# Fitting a nanobody to a PadR family regulator

The surface covered by this nanobody centers on one helix of its target, a PadR family transcriptional regulator from Alphaproteobacteria. It extends to neighboring strands on one side and the N-terminal tail on the other. All structures here are modeled, so every effect on binding is a prediction rather than a measurement.

Target sequence: MTRTRVPSPQTKKILSALLDEGDRGDYGYELIRRLGIKSGTLYPILMRLADQGFMEAEWRDPSPPGRPPRQVYRLTARGVELARQNPPELGRNVRASTGPATA

Starting nanobody: QVQLQESGGGLVQPGGSLRLSCAASGRTFSDDIRSWFRQAPGKEREFVATALGSGGLTFYADSVQGRFTVSRDNAKNTVYLQMNSLKPEDTAVYYCAIEVAIGIGEYEGYWGQGTQVTVSS

Predicted structure:
């Protein structure tokens, strides 16, 4: 099923960050730290991306051993296509857009 | 038309366990997103855990990973949160939420009334 929609600016930033990491993926806390996005904003976006088949998660054991495993997030093939079609805006935007994202 | 009924909250000592339940009624969803959030006094509501309706994927906040387990029973239209090794900082009102796709890239959300969890030494 093909969906036609315009991701929000925050979603575009998350997609770009995951695209850069490729198959290795990225941690939730790292996305929060790097992008300046709080958990209450990040995780709903990740959940919707996963629900739509654009993203997946995997458990990964930390290094060093003895700490709980953490989830790593990465784009699916469909998610890579979505990310490539929706690059982020240049980094001059203020913290958040208040409307639907438009390309 | 969608109703969420939360249960299982209460008072527990540190290191203890609780299991929260959230039963949904009114509609049956095949591809919904079921989540737990919590809000402690004086703090913003924060994400806790999510169970997707398909694929068995789950998501957890870093603060609860390894201690909390989210699961769902689609036949009972219910999502669960098993909370182990509870700490005083887990004290909060826990909210169940459902998100349902209603169009291309569009979601509608439903919230429960919340259930209090108190972890007191």
């Amino acid at each position: 099923m093909t969906r036609t929609r315009v991701p929000s600016p925050q979603t575009k930033k998350i997609l770009s960050a995951l695209l850069d990491e490729g198959d290795r993926g990225d941690y939730g806390y790292e996305l929060i730290r790097r992008l300046g996005i709080k958990s209450g904003t990040l995780y709903p976006i990740l959940m919707r991306l996963a629900d739509q088949g654009f993203m997946e998660a995997e458990w990964r054991d930390p290094s060093p051993p003895g700490r709980p495993p953490r989830q790593v997030y990465r784009l699916t093939a469909r998610g890579v296509e979505l990310a490539r079609q929706n690059p982020p805006e240049l980094g001059r935007n203020v913290r958040a857009s208040t409307g639907p994202a438009t390309a | 038309q969608v109703q969420l009924q939360e249960s299982g909250g209460g008072l527990v000592q540190p290191g203890g366990s609780l299991r929260l339940s959230c039963a949904a009624s009114g509609r049956t969803f095949s591809d919904d997103i079921r989540s737990w959030f919590r809000q402690a006094p004086g703090k913003e509501r924060e994400f806790v855990a999510t169970a997707l309706g398909s694929g068995g994927l789950t998501f957890y906040a870093d603060s609860v990973q390894g201690r909390f387990t989210v699961s769902r029973d689609n036949a009972k239209n219910t999502v669960y949160l098993q909370m182990n090794s509870l700490k005083p900082e887990d004290t909060a009102v826990y909210y169940c939420a459902i998100e349902v796709a209603i169009g291309i890239g569009e979601y509608e959300g439903y919230w429960g009334q919340g259930t209090q969890v108190t972890v007191s030494s």

Numbering runs sequentially along each chain, without an antibody scheme. Each variant edits the working design, meaning the best binder so far.

## The helix face around target Met47

Problem. Binder Ile33, in CDR1, packs against target Met47, Arg48 and Asp51, and binder Thr50, in CDR2, also meets Met47. Is I33Y+T50Y predicted to be a weaker or stronger partner?

Solution. Weaker, it appears. The variant has no reliable pose. Two new aromatic rings may crowd the space around Met47.

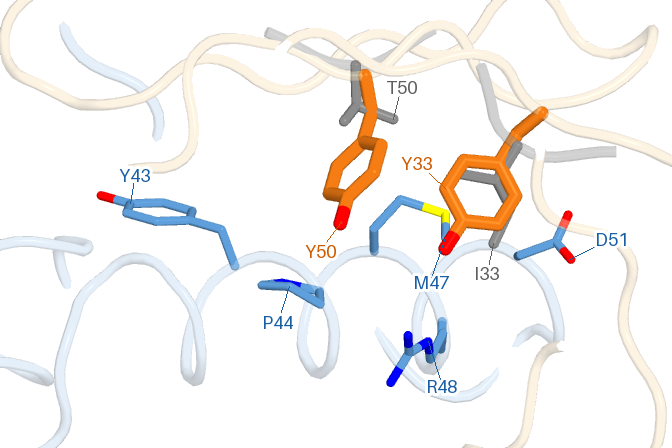
I33Y+T50Y near target Met47, Arg48 and Asp51, with old side chains gray, new ones orange and target residues blue. Only one of the repeated predictions is pictured each time, with dashes for its possible hydrogen bonds; the text follows the consensus of the predictions, so the two can differ.

Problem. Binder Asp31 sits near the like-charged target Asp51, while binder Leu52 rests on target Ala50 and Asp51. Is predicted binding lower or higher after D31L+L52D?

Solution. Lower, and the placement is uncertain. The pair removes one acid near Asp51 but probably installs another, at the cost of hydrophobic packing.

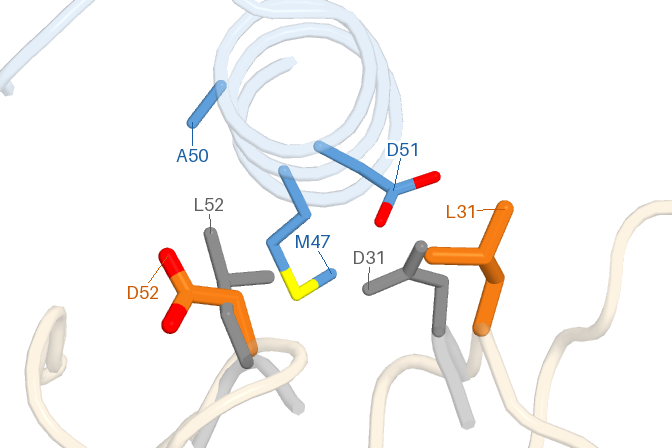
D31L+L52D overlaid on the earlier pose, beside target Met47, Ala50 and Asp51.

Problem. D31Y+G103D replaces the same binder aspartate along with CDR3's Gly103, which grazes target Arg3. Would this be a stronger or weaker candidate?

Solution. Weaker, the modeling suggests. An aspartate might pair with Arg3, but no trustworthy pose supports that. Losing glycine's flexibility could matter.

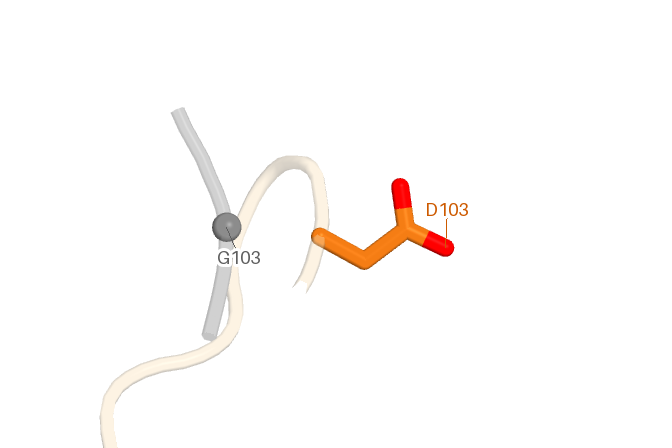
G103D overlaid on the earlier pose, with no target residue close enough to draw.

Problem. I33K+L57V changes the binder's isoleucine on the target helix and CDR2's Leu57, which has no steady contact. Would it be preferred over the working design?

Solution. No, the working design is predicted to bind better. The variant's pose is unresolved. Lysine could complement target Asp51, but it would also bring charge next to Arg48 and nonpolar Met47.

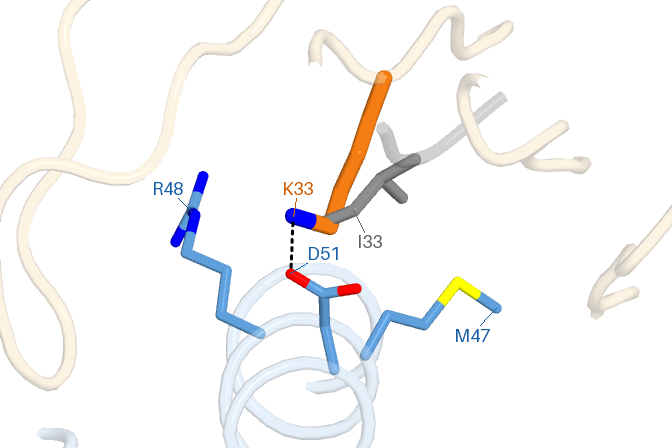
I33K beside target Met47, Arg48 and Asp51.

## The flanks at target Asp51 and Gln71

Problem. Binder Ser35 brushes target Met47. Binder Tyr107, in CDR3, packs on target Arg48, Asp51 and Gln52 and hydrogen-bonds to Asp51. Is S35D+Y107H a weaker or stronger partner in the model?

Solution. Weaker, apparently, with no dependable geometry. Histidine may fall short of tyrosine's reach, and a charge beside methionine could be costly.

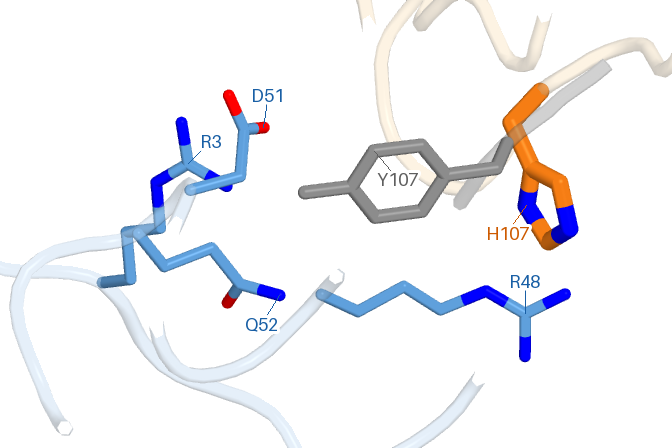
Y107H overlaid on the earlier pose, near target Arg48, Asp51 and Gln52.

Problem. Binder Phe59 lies against target Met47, Ala50, Met55 and Tyr73. Is expected binding lower or higher after I33F+F59T, which also enlarges the binder's helix contact at 33?

Solution. Lower. The model cannot place the variant confidently. Threonine probably leaves much of phenylalanine's hydrophobic patch uncovered, and a ring at 33 may fit poorly.

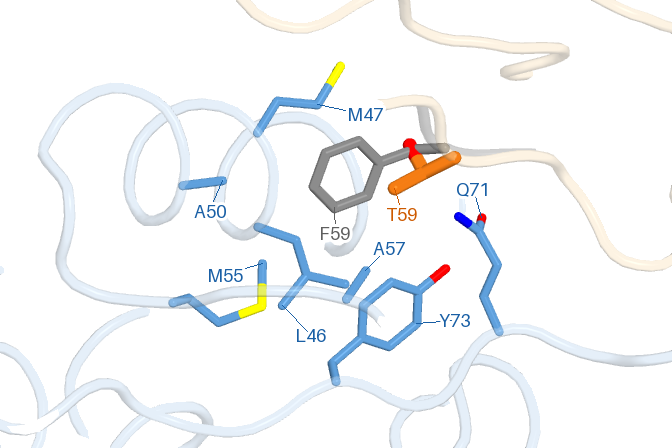
F59T overlaid on the earlier pose, among target Met47, Ala50, Met55 and Tyr73.

Problem. Binder Thr58 makes a backbone hydrogen bond to target Gln71. Would I33L+T58P, which also reshapes the binder's isoleucine over target Met47, be a stronger or weaker candidate?

Solution. Weaker, by prediction, and its pose is in doubt. Proline restricts the backbone and lacks an amide hydrogen, which could disturb the Gln71 contact.

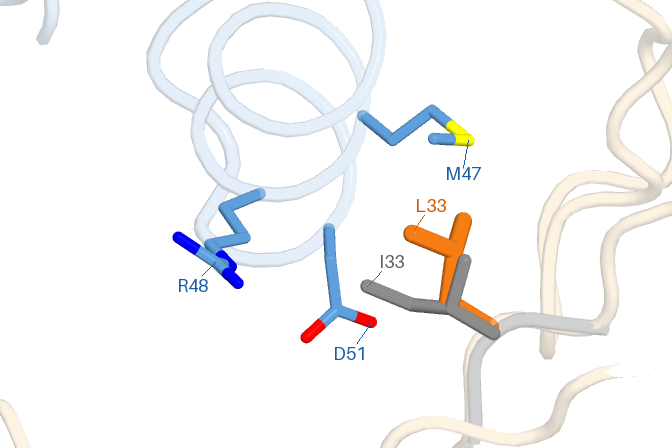
I33L overlaid on the earlier pose, beside target Met47, Arg48 and Asp51.

Problem. T58V+Y107H alters the binder's hydrogen-bonding partners for target Gln71 and Asp51. Would it be preferred?

Solution. No, the prediction favors the working design. No clear pose emerges. Valine resembles threonine in shape, so suspicion falls on histidine, though neither edit is tested alone.

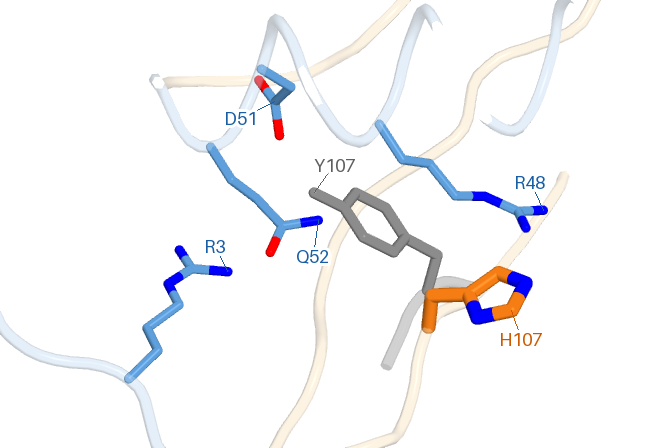
Y107H overlaid on the earlier pose, facing target Arg48, Asp51 and Gln52.

Problem. I33L+G103P changes binder Ile33 on the target helix and binder Gly103 near target Arg3. Is it a weaker or stronger predicted partner?

Solution. Weaker, it appears, with the docking unsettled. Proline may deny CDR3 a bend that glycine allows, and leucine's different branching may also contribute.

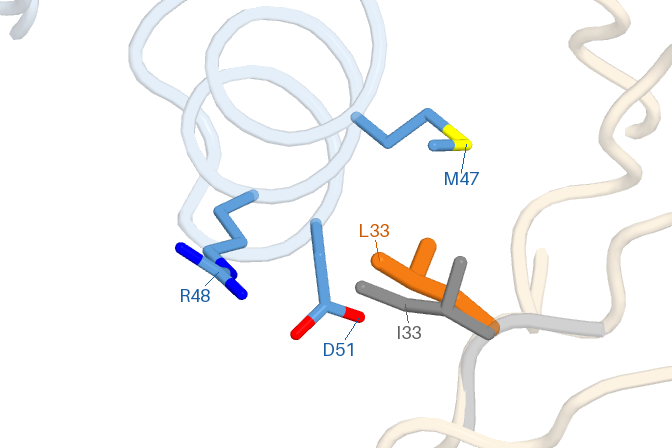
I33L overlaid on the earlier pose, next to target Met47, Arg48 and Asp51.

## The CDR2 and CDR3 contacts

Problem. Binder Gly105 only skims target Arg5, while binder Tyr107 covers target Arg48, Asp51 and Gln52. Is modeled binding lower or higher after G105Q+Y107W?

Solution. Much lower. Both edits add bulk to one loop, but without a credible pose, the contacts cannot show which is responsible.

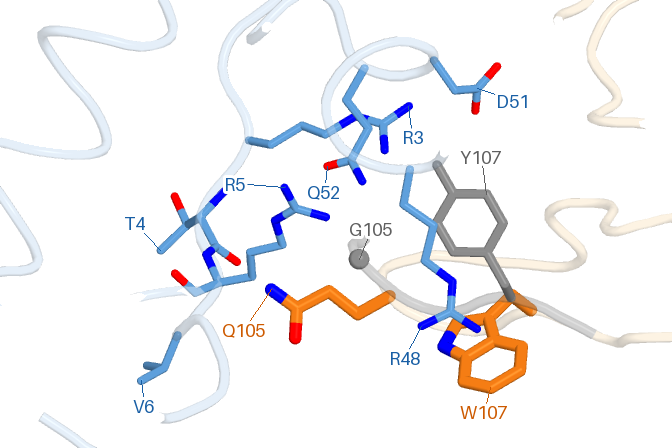
G105Q+Y107W overlaid on the earlier pose, near target Arg5, Arg48, Asp51 and Gln52.

Problem. Would T58P+Y107H, at the binder's contacts with target Gln71 and Asp51, make a stronger or weaker candidate?

Solution. Weaker, it seems from the model, which again settles on no pose. The pair may compromise hydrogen bonds on both flanks.

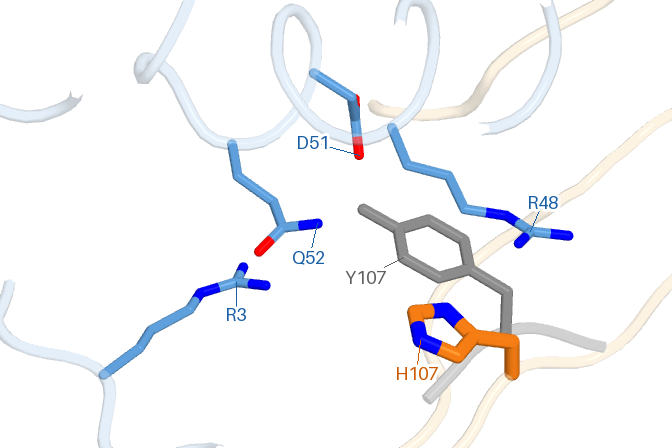
Y107H overlaid on the earlier pose, with target Arg3, Arg48, Asp51 and Gln52.

Problem. T50L+T58N replaces the binder threonines that meet target Met47 and Gln71. Would it be preferred over the working design?

Solution. No, the working design is expected to bind better. The variant's placement is unreliable. Leucine suits methionine chemically, but may be too large here.

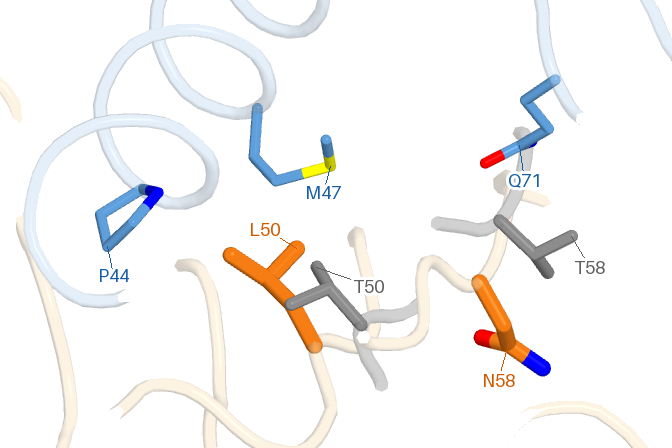
T50L+T58N near target Pro44, Met47 and Gln71.

Problem. T58A+G105L changes the binder threonine bonded to target Gln71 and the binder glycine grazing target Arg5. Is it a weaker or stronger partner?

Solution. Far stronger, by prediction, and it becomes the working design. Binder Ala58 keeps the backbone bond to Gln71. Binder Leu105 packs on target Pro7, Arg48, Leu49 and Phe54, and its backbone hydrogen-bonds to Gln52. Binder Leu52 and Leu57 also gain contact with target Met47. Leucine plausibly fills a largely hydrophobic site that glycine leaves empty and polar glutamine suits poorly, although the two edits share the credit.

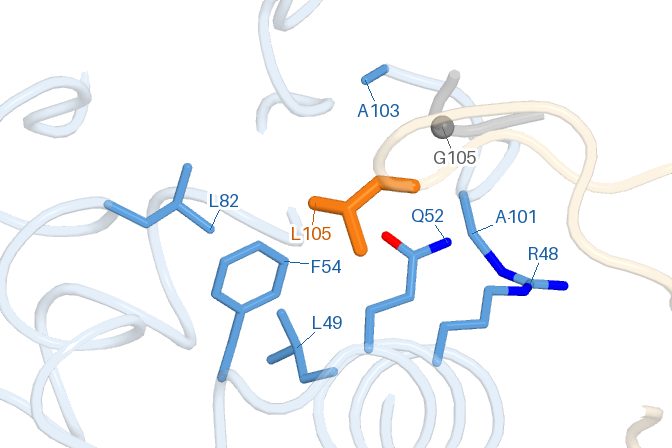
G105L among target Arg48, Leu49, Gln52, Phe54 and Leu82.

Problem. Binder Ile104 now packs on target Thr4 and Phe54, and binder Glu106 forms a salt bridge with target Arg5. Is predicted binding lower or higher after I104V+E106D?

Solution. Lower. Binder Val104 retains only Phe54, and Asp106 has no steady contact. Both side chains are a carbon smaller and probably no longer reach the target's tail.

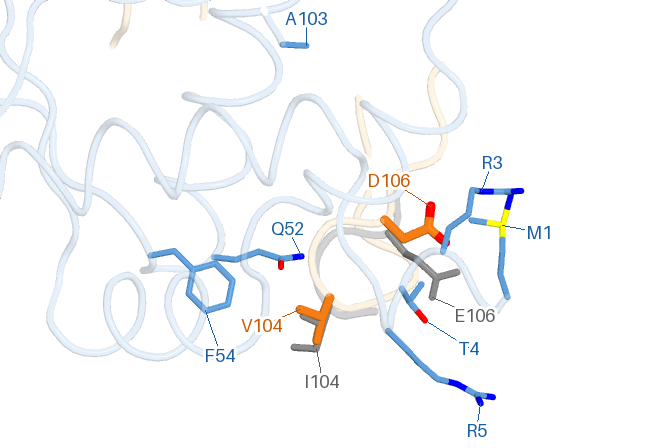
I104V+E106D near target Thr4, Arg5 and Phe54.

## Around target Arg48 and Arg5

Problem. Binder Thr50 touches target Met47, and binder Tyr107 now hydrogen-bonds to both target Asp51 and Gln52 while packing on Arg48. Would T50S+Y107K be a stronger or weaker candidate?

Solution. Much weaker, the model indicates. Binder Ser50 still meets Met47, but Lys107 loses both hydrogen bonds and lies against positively charged Arg48. Repulsion and the missing ring are the likely causes.

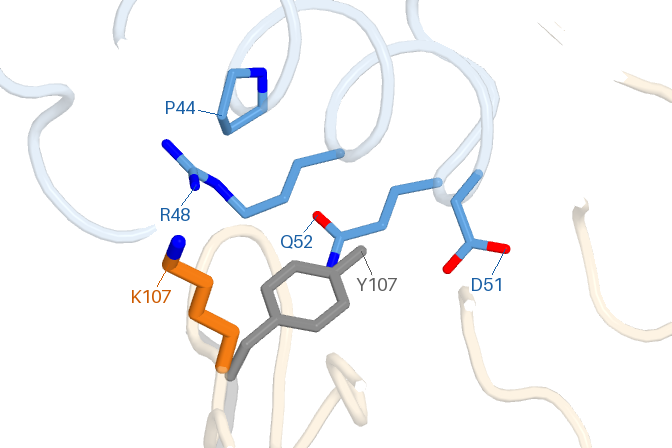
Y107K near target Arg48, Asp51 and Gln52.

Problem. I33L+E106Q reshapes the binder's contact with target Met47, Arg48 and Asp51 and neutralizes its partner for target Arg5. Would it be preferred?

Solution. No, predicted binding favors the working design. Binder Leu33 loses Arg48, and Gln106 touches Arg5 without a salt bridge. Binder Leu52 and Leu57 also leave target Met47, suggesting a looser fit on the helix.

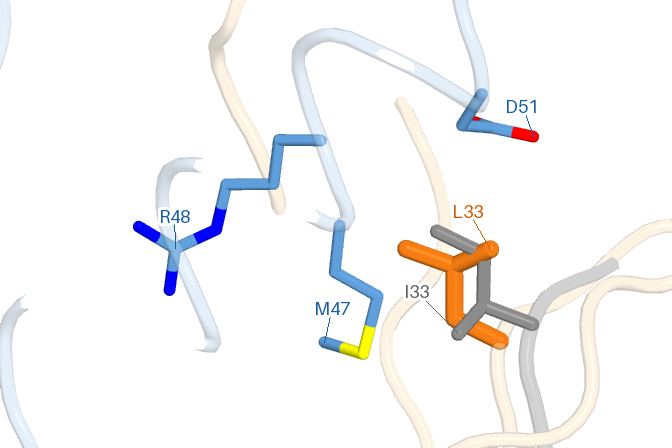
I33L against target Met47, Arg48 and Asp51.

Problem. I33M+I104T replaces the binder isoleucines on the target helix and on target Thr4 and Phe54. Is it a weaker or stronger predicted partner?

Solution. Weaker, it appears. Binder Met33 keeps the same helix contacts, but Thr104 loses target Thr4, as valine does. Binder Leu52 and Leu57 again lose target Met47. Position 104 may need isoleucine's length.

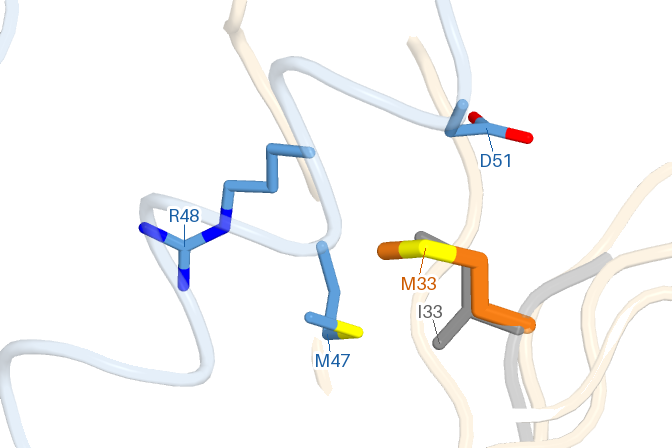
I33M against target Met47, Arg48 and Asp51.

Problem. Binder Tyr107 packs on target Arg48, Asp51 and Gln52, whereas binder Gly109 has no steady contact. Is computed binding lower or higher after Y107W+G109A?

Solution. Higher, so both edits join the working design. Binder Trp107 packs on Arg48 and Gln52 and hydrogen-bonds to Asp51. Binder Leu105 gains target Leu82 while leaving Arg48 and Leu49. Binder Ala109 stays off the target but might steady the loop. Tryptophan offers both a broad ring and a hydrogen-bond donor, yet it fares badly alongside G105Q, so any benefit probably depends on its neighbors.

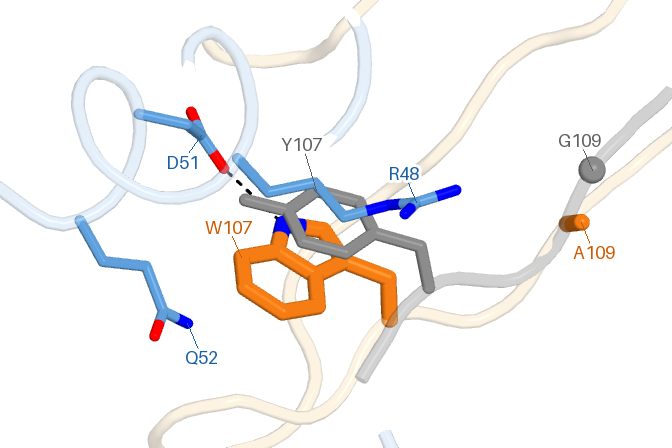
Y107W+G109A with target Arg48, Asp51 and Gln52.

Problem. Binder Ala58 now lightly touches target Met47 and Gln71, and binder Glu106 packs on target Arg5. Would A58T+E106Q be a stronger or weaker candidate?

Solution. Weaker, by prediction. Binder Thr58 makes a backbone hydrogen bond to Gln71, and Gln106 packs on target Arg3 and Arg5 and bonds to Thr4's backbone. These gains do not explain the result. Lost packing may: binder Phe47 leaves target Gly40 and Pro44, and binder Leu52 leaves Met47.

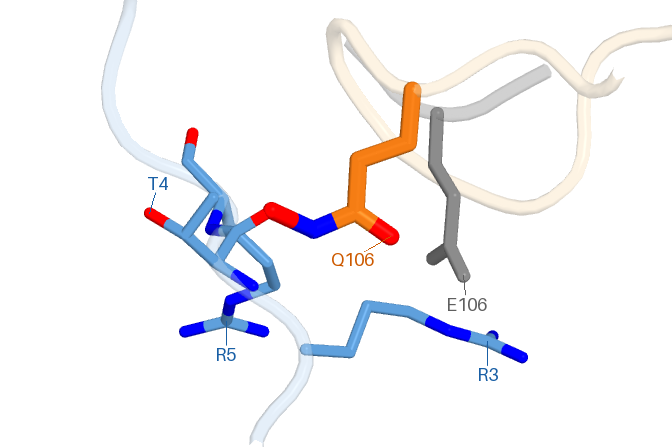
E106Q beside target Arg3, Thr4 and Arg5.

## What the target wants from a binder

The best design carries T58A+G105L+Y107W+G109A. It is predicted to bind far better than the start, with a moderately confident interface.

Final nanobody: QVQLQESGGGLVQPGGSLRLSCAASGRTFSDDIRSWFRQAPGKEREFVATALGSGGLAFYADSVQGRFTVSRDNAKNTVYLQMNSLKPEDTAVYYCAIEVAIGILEWEAYWGQGTQVTVSS

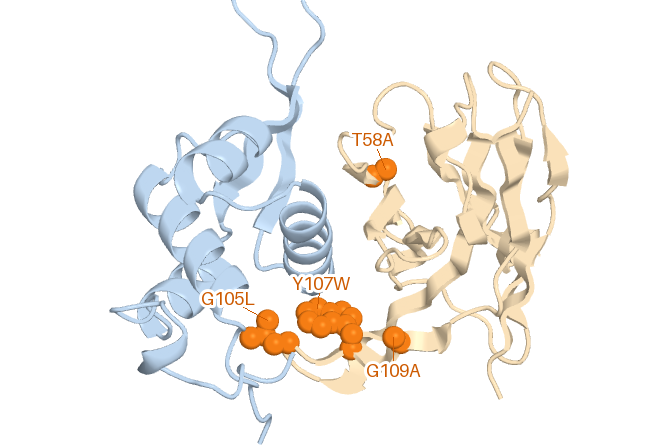
The whole final complex, with the target pale blue, the binder pale orange and the changed side chains as orange spheres.

The predictions favor close, mostly nonpolar coverage of target Met47 by binder Ile33, Thr50, Leu52, Leu57 and Phe59. Binder Phe47 extends that coverage to target Gly40, Tyr43 and Pro44, and binder Glu99 pairs with target Arg48. Small alanine serves at binder position 58.

In CDR3, they favor isoleucine at 104 to reach target Thr4, leucine at 105 against target Pro7, Phe54 and Leu82, and glutamate at 106 beside target Arg5. Position 107 appears to need a large aromatic side chain that can donate a hydrogen bond to target Asp51.

They disfavor replacing binder Ile33 or Gly103, shortening 104 or 106, putting proline at 58, glutamine at 105, or histidine or lysine at 107. Because every edit comes in a pair, these preferences remain inferences about individual positions.